The starting design was a 93-residue helical minibinder, set against a bacterial polyketide cyclase.

Target sequence: MNDIISANKAIVRDFLETAINQGNFDGAAIHFGPRYVQHNPMIGDGVEGIRKHLSELRRQFPELKAEVKRIAADGDLVVAHVHARRSPADPGLAIVDIFRLEDGKLVEHWEVRQSVPDAAVHGNGMF

Starting binder: RRLTREERERQLRRIRELLEARLAESEAFSPEEKEVIREVFGEVMARAIDAPDPELMQVVSELDEIFWNGPPVVDEALRAFAERAREVLRRSQ

The two are predicted to dock like this:
């Protein structure tokens, strides 16, 4: 049980690093299951949907980075709190990515986003 | 805490670069439509630097968020942008 949860979190970290930070979708694609159900209304369904989305982002923003700030798992769900930036100067987005895994493969995805503001009412940062 | 003038200028330069890059590649707009979009953004920028208000800064934030999406979504949102921005500019005098 702990081994599966730890393995699932490691898979999500590796997917985000490989697909986004290394710009290597083909290397990351080994993690997809037989289907991949997408719930972000702005990204196409399936593996080809996320491939197209990330390919376009990477082309537009060659310095695109995703930094996992914290990660948790409950059952077959992994929740990653991510700071995404289009360039080093971009304040970026805070993203919560939620993945469902089956047999160690990514099969479903949700996300929520919040823009990182240039100023905040407190000094703690968003992360 | 409200953004400083410098922070607003940086945000708007970032957005301008994104907008110009998209308009250079887009085949969804006539040259006339591209010029309308540029004119509206120029007015938004000028007011956001010199006389910001919450509604105008919301428009700026919405525009920045557009550029996290793929080209078809961005182009569709830019079609609506000019009308939304003009309405806010009219009320923010």

The binder leaned on the target mainly with its first and third helices. From helix 1, Arg14 formed salt bridges with the target's Asp90 and Asp118, and Leu18 rested on the target's Phe61. From helix 3, Asp64 paired with the target's Arg86, Glu65 hydrogen-bonded to its Ser115, and Trp68 lay against its Leu64, Ala84, Arg85, Arg86, Gly92 and Leu93. Just beyond, the binder's Pro71 and Val73 met the target's Glu56 and Met42, respectively.

All structures and outcomes here were computed, and none was measured.

## Trial 1: Position 14

Swapping arginine 14 to lysine was a predicted setback. The arginine had reached from helix 1 to the target's Asp90 and Asp118 and lain against its Pro91; with lysine, no reliable binding arrangement emerged. The charge was unchanged, so arginine's longer reach and broad, flat tip probably mattered.

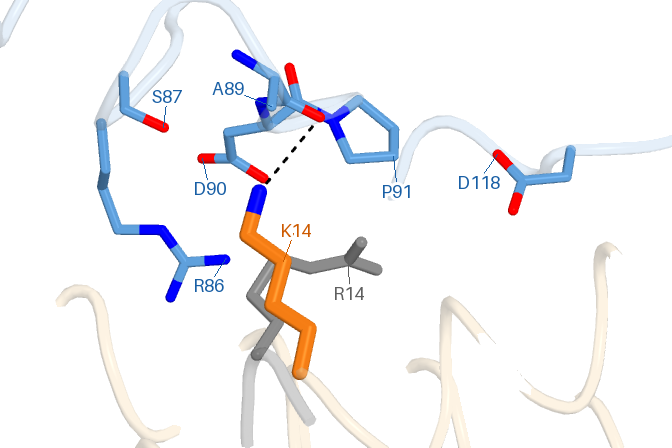
Arginine 14 to lysine near the target's Asp90, Pro91 and Asp118, with the old side chain gray, the new one orange and target residues blue. Only one of the repeated predictions is pictured each time, with dashes for its possible hydrogen bonds; the discussion ignores those that don't recur across predictions.

## Trial 2: Position 21

The model said that changing alanine 21 to arginine left the interface about as strong as before. The alanine, on helix 1, had made no consistent contact, whereas arginine hydrogen-bonded to the backbone of the target's Gln60. Meanwhile the binder's Asp64 lost its backbone hydrogen bond to the target's Arg86, perhaps cancelling the gain. The swap was not kept.

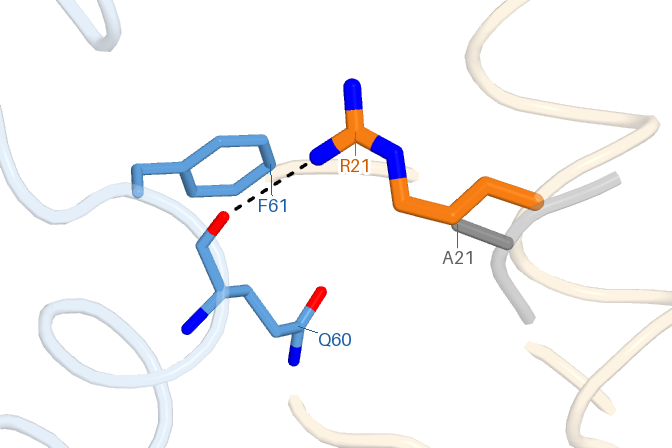
Alanine 21 to arginine, beside the target's Gln60 and Phe61.

## Trial 3: Positions 11 and 14

With glutamine 11 to isoleucine and arginine 14 to isoleucine, the predicted interface became much weaker. The binder's Gln11 had only grazed the target's Asp118, while Arg14 had supplied salt bridges. Isoleucine offers nothing to an acidic patch, which may be why the binder could no longer be placed with confidence, though the two swaps shared the blame.

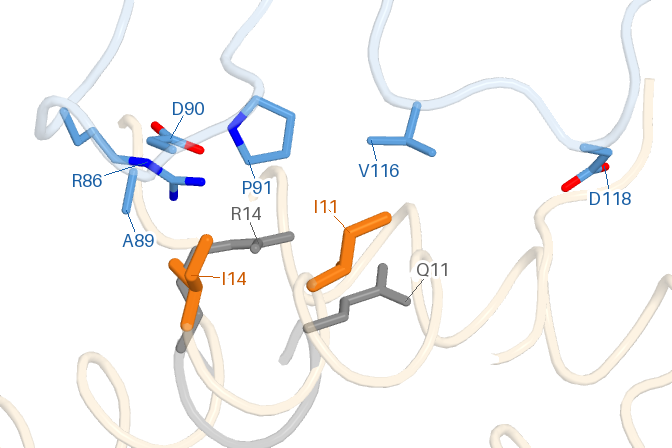
Glutamine 11 and arginine 14 to isoleucine, near the target's Asp90, Pro91 and Asp118.

## Trial 4: Positions 64 and 68

When aspartate 64 to glutamate and tryptophan 68 to isoleucine were introduced, the verdict for predicted binding was severe impairment. No dependable complex appeared. Both residues, on helix 3, had engaged the target's Arg86. Glutamate keeps the charge but moves it outward, and isoleucine covers far less surface than tryptophan, so either could have spoiled the fit.

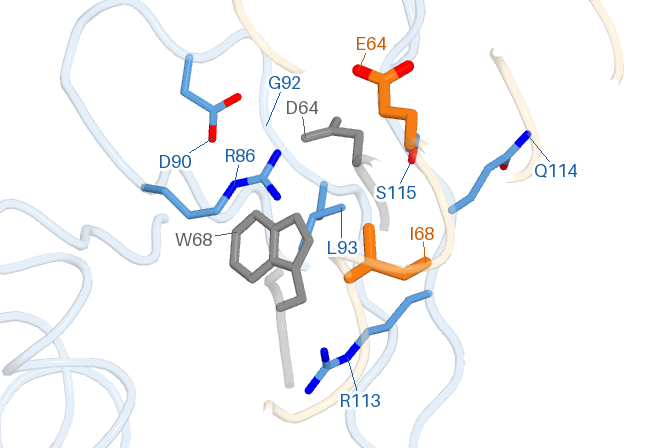
Aspartate 64 to glutamate and tryptophan 68 to isoleucine, near the target's Arg86, Gly92 and Leu93.

## Trial 5: Position 68

The tryptophan 68 to arginine form was predicted to perform far worse than the running best. The model found no convincing way to dock it. Tryptophan had spread its rings between the target's Leu64, Leu93 and the Ala84 to Arg86 stretch. Arginine presumably filled that space poorly while bringing positive charge close to the target's own arginines.

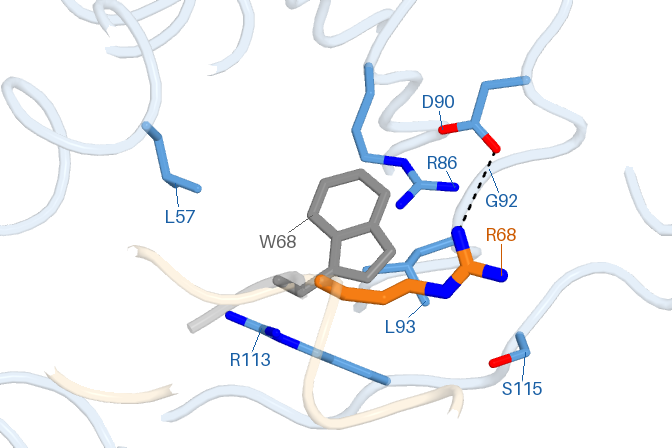
Tryptophan 68 to arginine, among the target's Arg86, Leu93 and Arg113.

## Trial 6: Positions 11, 67, 69 and 70

Together, glutamine 11 to lysine, phenylalanine 67 to leucine, asparagine 69 to glutamine and glycine 70 to threonine made a large predicted improvement. Lys11 turned a glancing contact with the target's Asp118 into a salt bridge. Leu67, like the phenylalanine, only brushed the target's Phe61 and Arg86.

In the loop after helix 3, the longer Gln69 settled on the target's Met42, which asparagine had hardly reached. Where glycine had made no lasting contact, Thr70 hydrogen-bonded to the target's His53 and nestled against its Glu56 and Leu57, a good use of a side chain with both a hydroxyl and a methyl. No single swap could claim the gain, and all four entered the running best.

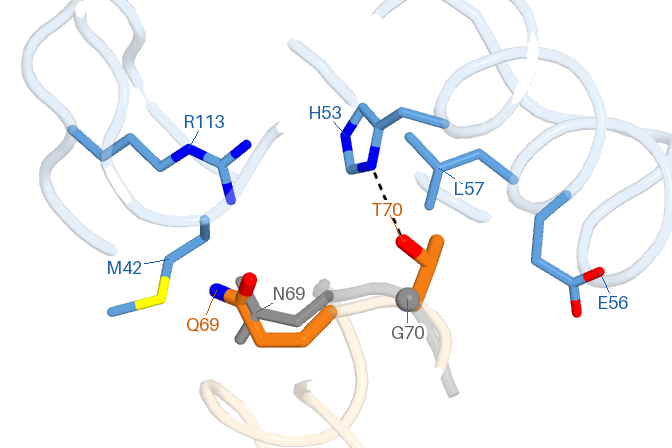
Asparagine 69 to glutamine and glycine 70 to threonine, with the target's Met42, His53, Glu56 and Leu57.

## Trial 7: Positions 22 and 70

According to the model, arginine 22 to glutamine with threonine 70 to proline weakened the interface. On helix 1, Gln22 replaced a like-charge encounter with the target's Arg59 with a hydrogen bond to its Gln60, seemingly a good trade. Pro70, however, lost the hydrogen bond to the target's His53 and the contact with Leu57, making it the likelier culprit.

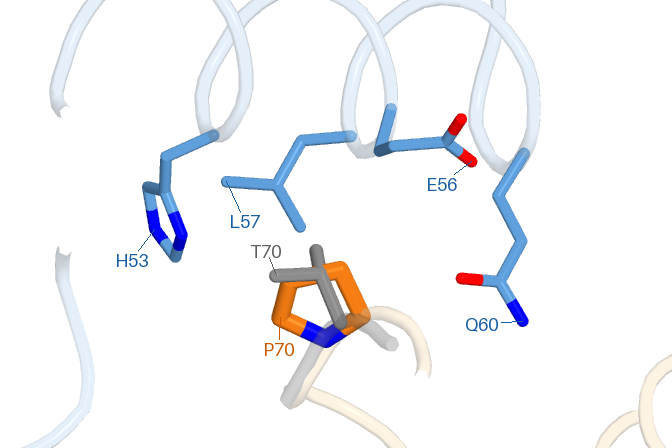
Threonine 70 to proline, facing the target's His53, Glu56 and Leu57.

## Trial 8: Position 21

Under alanine 21 to arginine, the predicted interface became neither stronger nor weaker. Alanine had just skimmed the target's Gln60, and arginine again bonded to that residue's backbone. An exposed hydrogen bond competes with water and may be worth little. Alanine stayed.

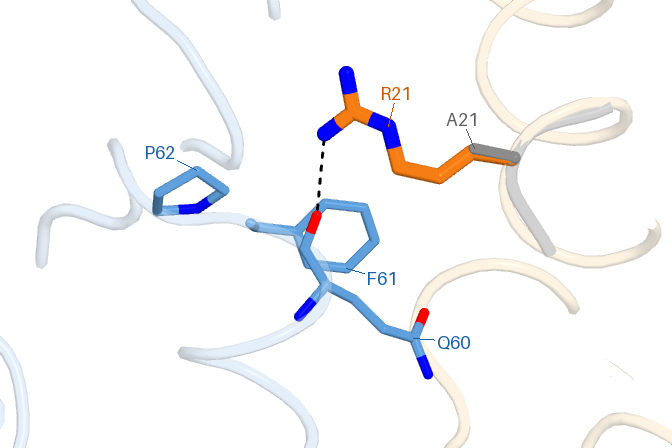
Alanine 21 to arginine, near the target's Gln60, Phe61 and Pro62.

## Trial 9: Position 69

With glutamine 69 to leucine introduced, the verdict for predicted binding was essentially no change. Both side chains lay against the target's Met42, suggesting that this contact depended more on size than on glutamine's amide. The binder's Arg22 also drew away from the target's Arg59, to no evident benefit. Glutamine was retained.

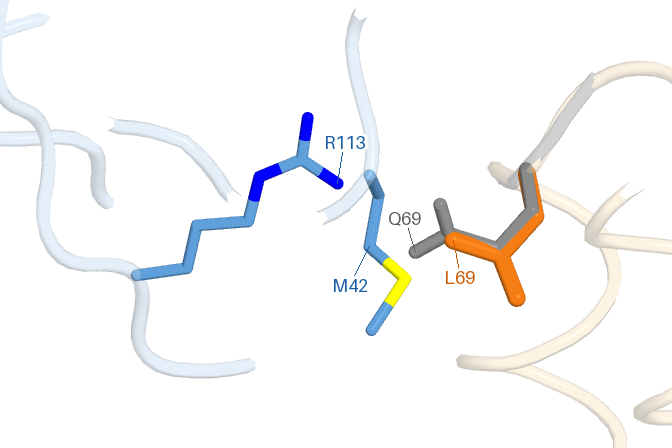
Glutamine 69 to leucine, beside the target's Met42 and Arg113.

## Trial 10: Position 70

The threonine 70 to lysine form fared far worse in prediction than the running best. Threonine had fitted against the target's His53, Glu56 and Leu57, whereas lysine left the binder without a credible placement. Even with a glutamate nearby to attract it, the long side chain was probably too much for a site that had accepted glycine, threonine and proline.

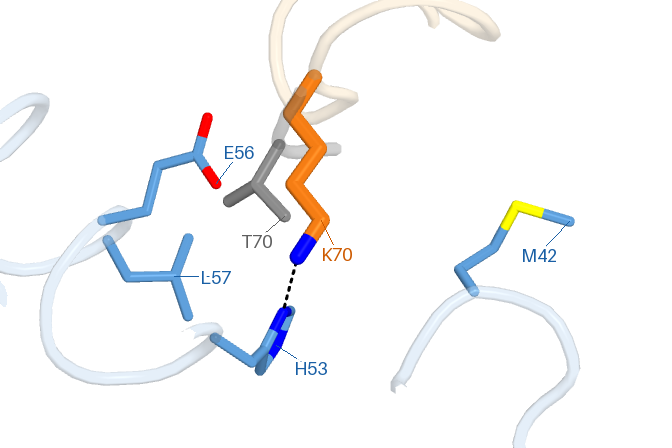
Threonine 70 to lysine, near the target's His53, Glu56 and Leu57.

## Trial 11: Positions 18, 25, 71 and 85

Leucine 18 to glutamine, glutamate 25 to alanine, proline 71 to phenylalanine and alanine 85 to phenylalanine added up to a large predicted setback. Gln18 left the target's Phe61 for its Arg86, and Ala25 gave up a salt bridge to the target's Arg59. Phe71 only skimmed the target's Glu56, where proline had sat closely. Position 85, on helix 4, stayed out of the interface.

Elsewhere, the binder's Asp64 and Thr70 lost hydrogen bonds. New contacts from its Arg14 and Glu65 apparently could not offset such scattered losses.

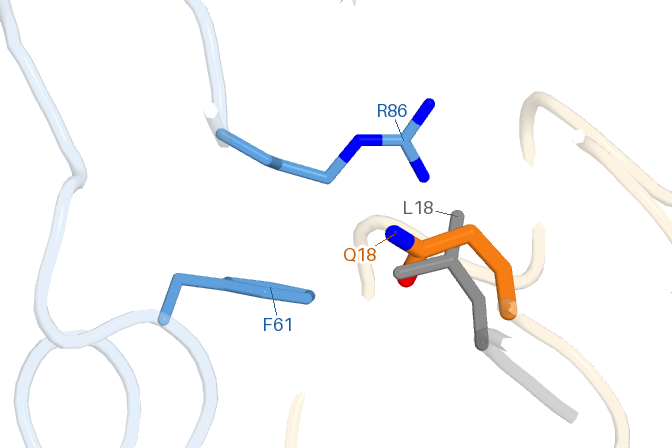
Leucine 18 to glutamine, with the target's Phe61 and Arg86.

## Trial 12: Positions 21, 49, 70 and 71

The model said that alanine 21 to arginine, isoleucine 49 to leucine, threonine 70 to proline and proline 71 to glycine together weakened the interface. Arg21 and Gly71 made only faint contacts, and position 49, on helix 2, made no lasting ones. Pro70 again lacked threonine's hydrogen bond to the target's His53 and its contact with Leu57, a plausible common cause with trial 7.

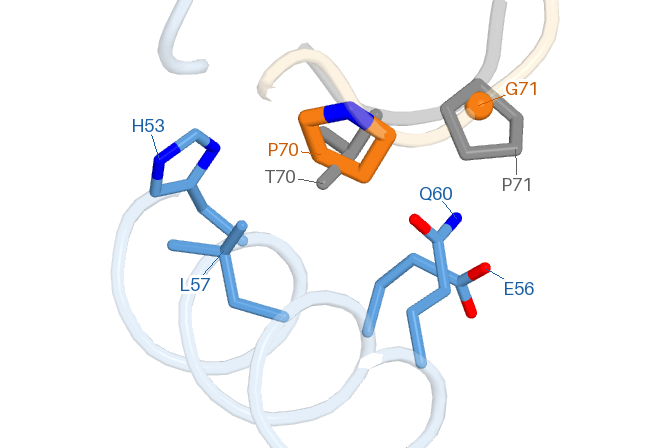
Threonine 70 to proline and proline 71 to glycine, near the target's His53, Glu56, Leu57 and Gln60.

## Trial 13: Positions 18 and 71

Under leucine 18 to tyrosine and proline 71 to glycine, the predicted interface became stronger. Tyr18 kept leucine's contact with the target's Phe61, extended to its Arg86 and Asp90, and hydrogen-bonded to its Ser87. Gly71 traded proline's packing on the target's Glu56 for a backbone hydrogen bond, using an NH group that proline lacks.

The binder's Arg14 shifted toward the target's Ala89, away from Arg86, and lost its salt bridge to Asp90. Either swap could have driven the gain, and both were carried forward.

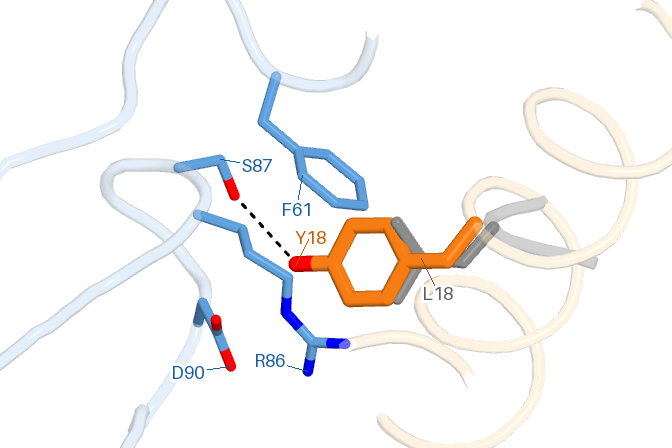
Leucine 18 to tyrosine, among the target's Phe61, Arg86, Ser87 and Asp90.

## Trial 14: Positions 18 and 70

When tyrosine 18 to glutamine and threonine 70 to glycine were introduced, predicted binding was badly impaired. The binder had no trustworthy position left. The swaps removed both the ring on the target's Phe61 and the hydroxyl at its His53. Each new residue had appeared in an earlier docked design, so losing two supports at once may have been decisive.

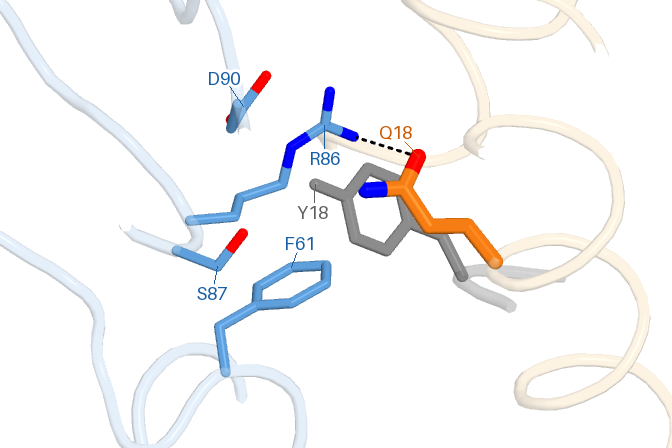
Tyrosine 18 to glutamine, near the target's Phe61, Arg86, Ser87 and Asp90.

## Trial 15: Position 22

The arginine 22 to tyrosine form was predicted to perform on a par with the running best. Both side chains merely brushed the target's Glu56 and Gln60, as might be expected at a tolerant edge of the interface. The binder's Arg14 regained its salt bridge to the target's Asp90, but the swap was not adopted.

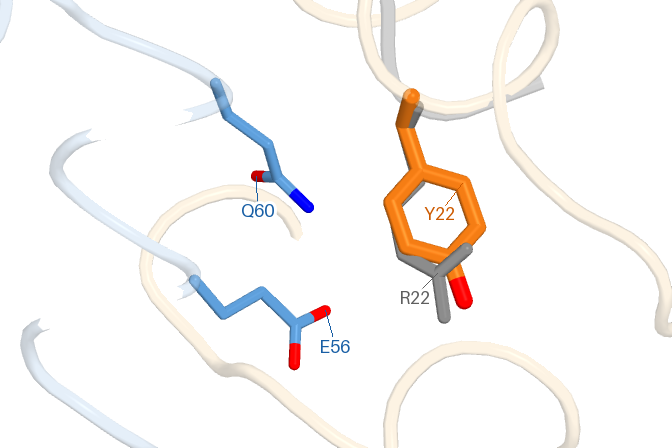
Arginine 22 to tyrosine, beside the target's Glu56 and Gln60.

## Trial 16: Position 21

This time, alanine 21 to arginine was a predicted improvement, and it joined the running best. Where alanine had no regular partner, arginine hydrogen-bonded to the backbone of the target's Gln60, and the binder's Arg14 recovered its salt bridge to the target's Asp90. Both contacts had appeared before without a gain, so they did not fully explain this one. The newer Tyr18 and Gly71 may have provided a better setting.

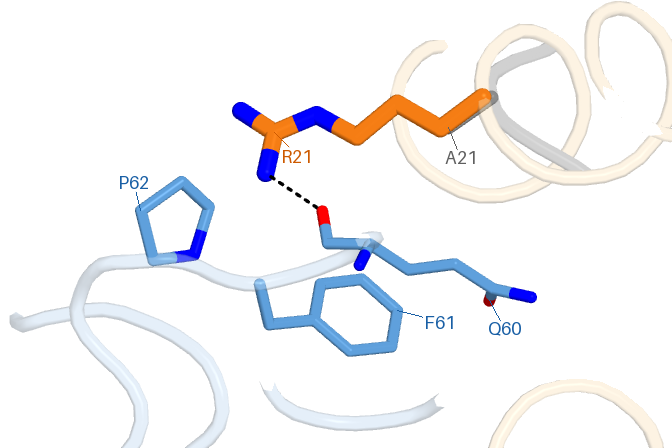
Alanine 21 to arginine, alongside the target's Gln60, Phe61 and Pro62.

## Trial 17: Positions 11, 21, 22 and 25

In the model, lysine 11 to leucine, arginine 21 to glutamate, arginine 22 to methionine and glutamate 25 to lysine greatly weakened the interface. Leu11 lost the salt bridge to the target's Asp118, Glu21 could not donate a hydrogen bond to the target's Gln60 backbone, and Met22 lost contact. Lys25 faced the target's Arg59 with a like charge where glutamate had formed a salt bridge. Helix 1 evidently no longer complemented the target's charges.

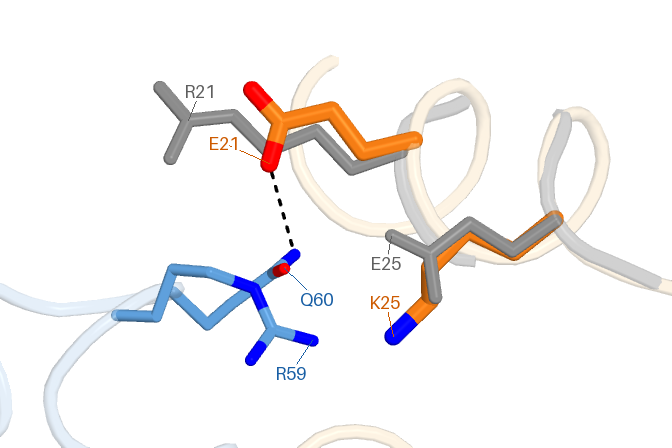
Arginine 21 to glutamate and glutamate 25 to lysine near the target's Arg59 and Gln60, with the old binder laid onto the new pose.

## Trial 18: Positions 3, 25, 68 and 69

Under leucine 3 to arginine, glutamate 25 to tryptophan, tryptophan 68 to phenylalanine and glutamine 69 to valine, the predicted interface became far weaker. No clear binding mode remained. The old residues had engaged the target's Asp118, Arg59, Leu93 patch and Met42, respectively. The smaller ring at 68 was a natural suspect, but with four swaps the cause stayed open.

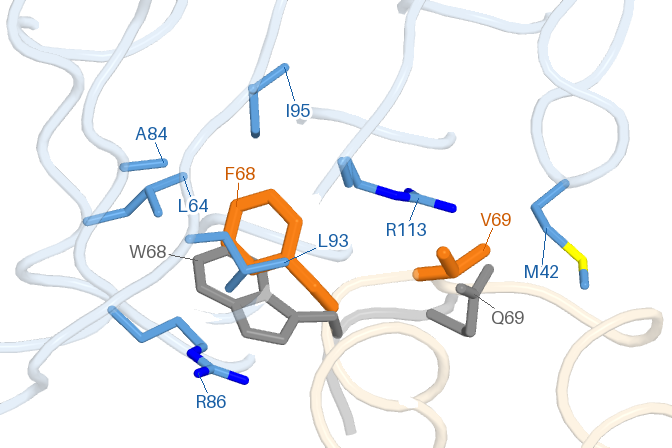
Tryptophan 68 to phenylalanine and glutamine 69 to valine, near the target's Met42, Leu64, Arg86 and Leu93.

## The best design

The overall best came from trial 16. It carried Lys11, Tyr18, Arg21, Leu67, Gln69, Thr70 and Gly71, and its confidently modelled interface was predicted to be far better than the starting one.

Final binder: RRLTREERERKLRRIREYLERRLAESEAFSPEEKEVIREVFGEVMARAIDAPDPELMQVVSELDEILWQTGPVVDEALRAFAERAREVLRRSQ

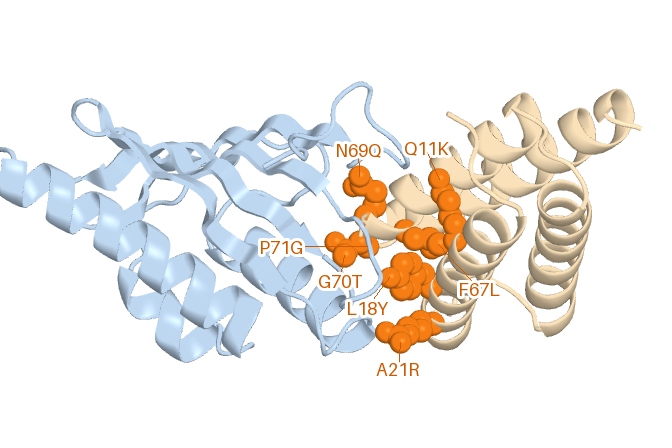
The whole final complex, with the target pale blue, the binder pale orange and side chains that differ from the start as orange spheres.

## What this target wants

The predictions favored tryptophan at binder position 68, covering the target's surface around Leu64, Arg86 and Leu93, with Asp64 alongside to pair with Arg86. They also favored a small hydrogen-bonding residue, threonine, at 70 against the target's His53 and Leu57. Glutamine or leucine at 69 served equally on the target's Met42, and glycine at 71 offered its backbone to the target's Glu56.

Along helix 1, the favored pattern was Lys11 and Arg14 toward the target's Asp118 and Asp90, tyrosine at 18 spanning its Phe61 and Ser87, and Glu25 opposite its Arg59. Arg21 helped only in the later setting, and position 22 looked tolerant.

The predictions argued most directly against lysine at 14 or 70 and arginine at 68, each tested alone. Combined swaps also cautioned against proline at 70, smaller residues at 68, glutamine at 18, and removing or reversing the paired charges on helix 1.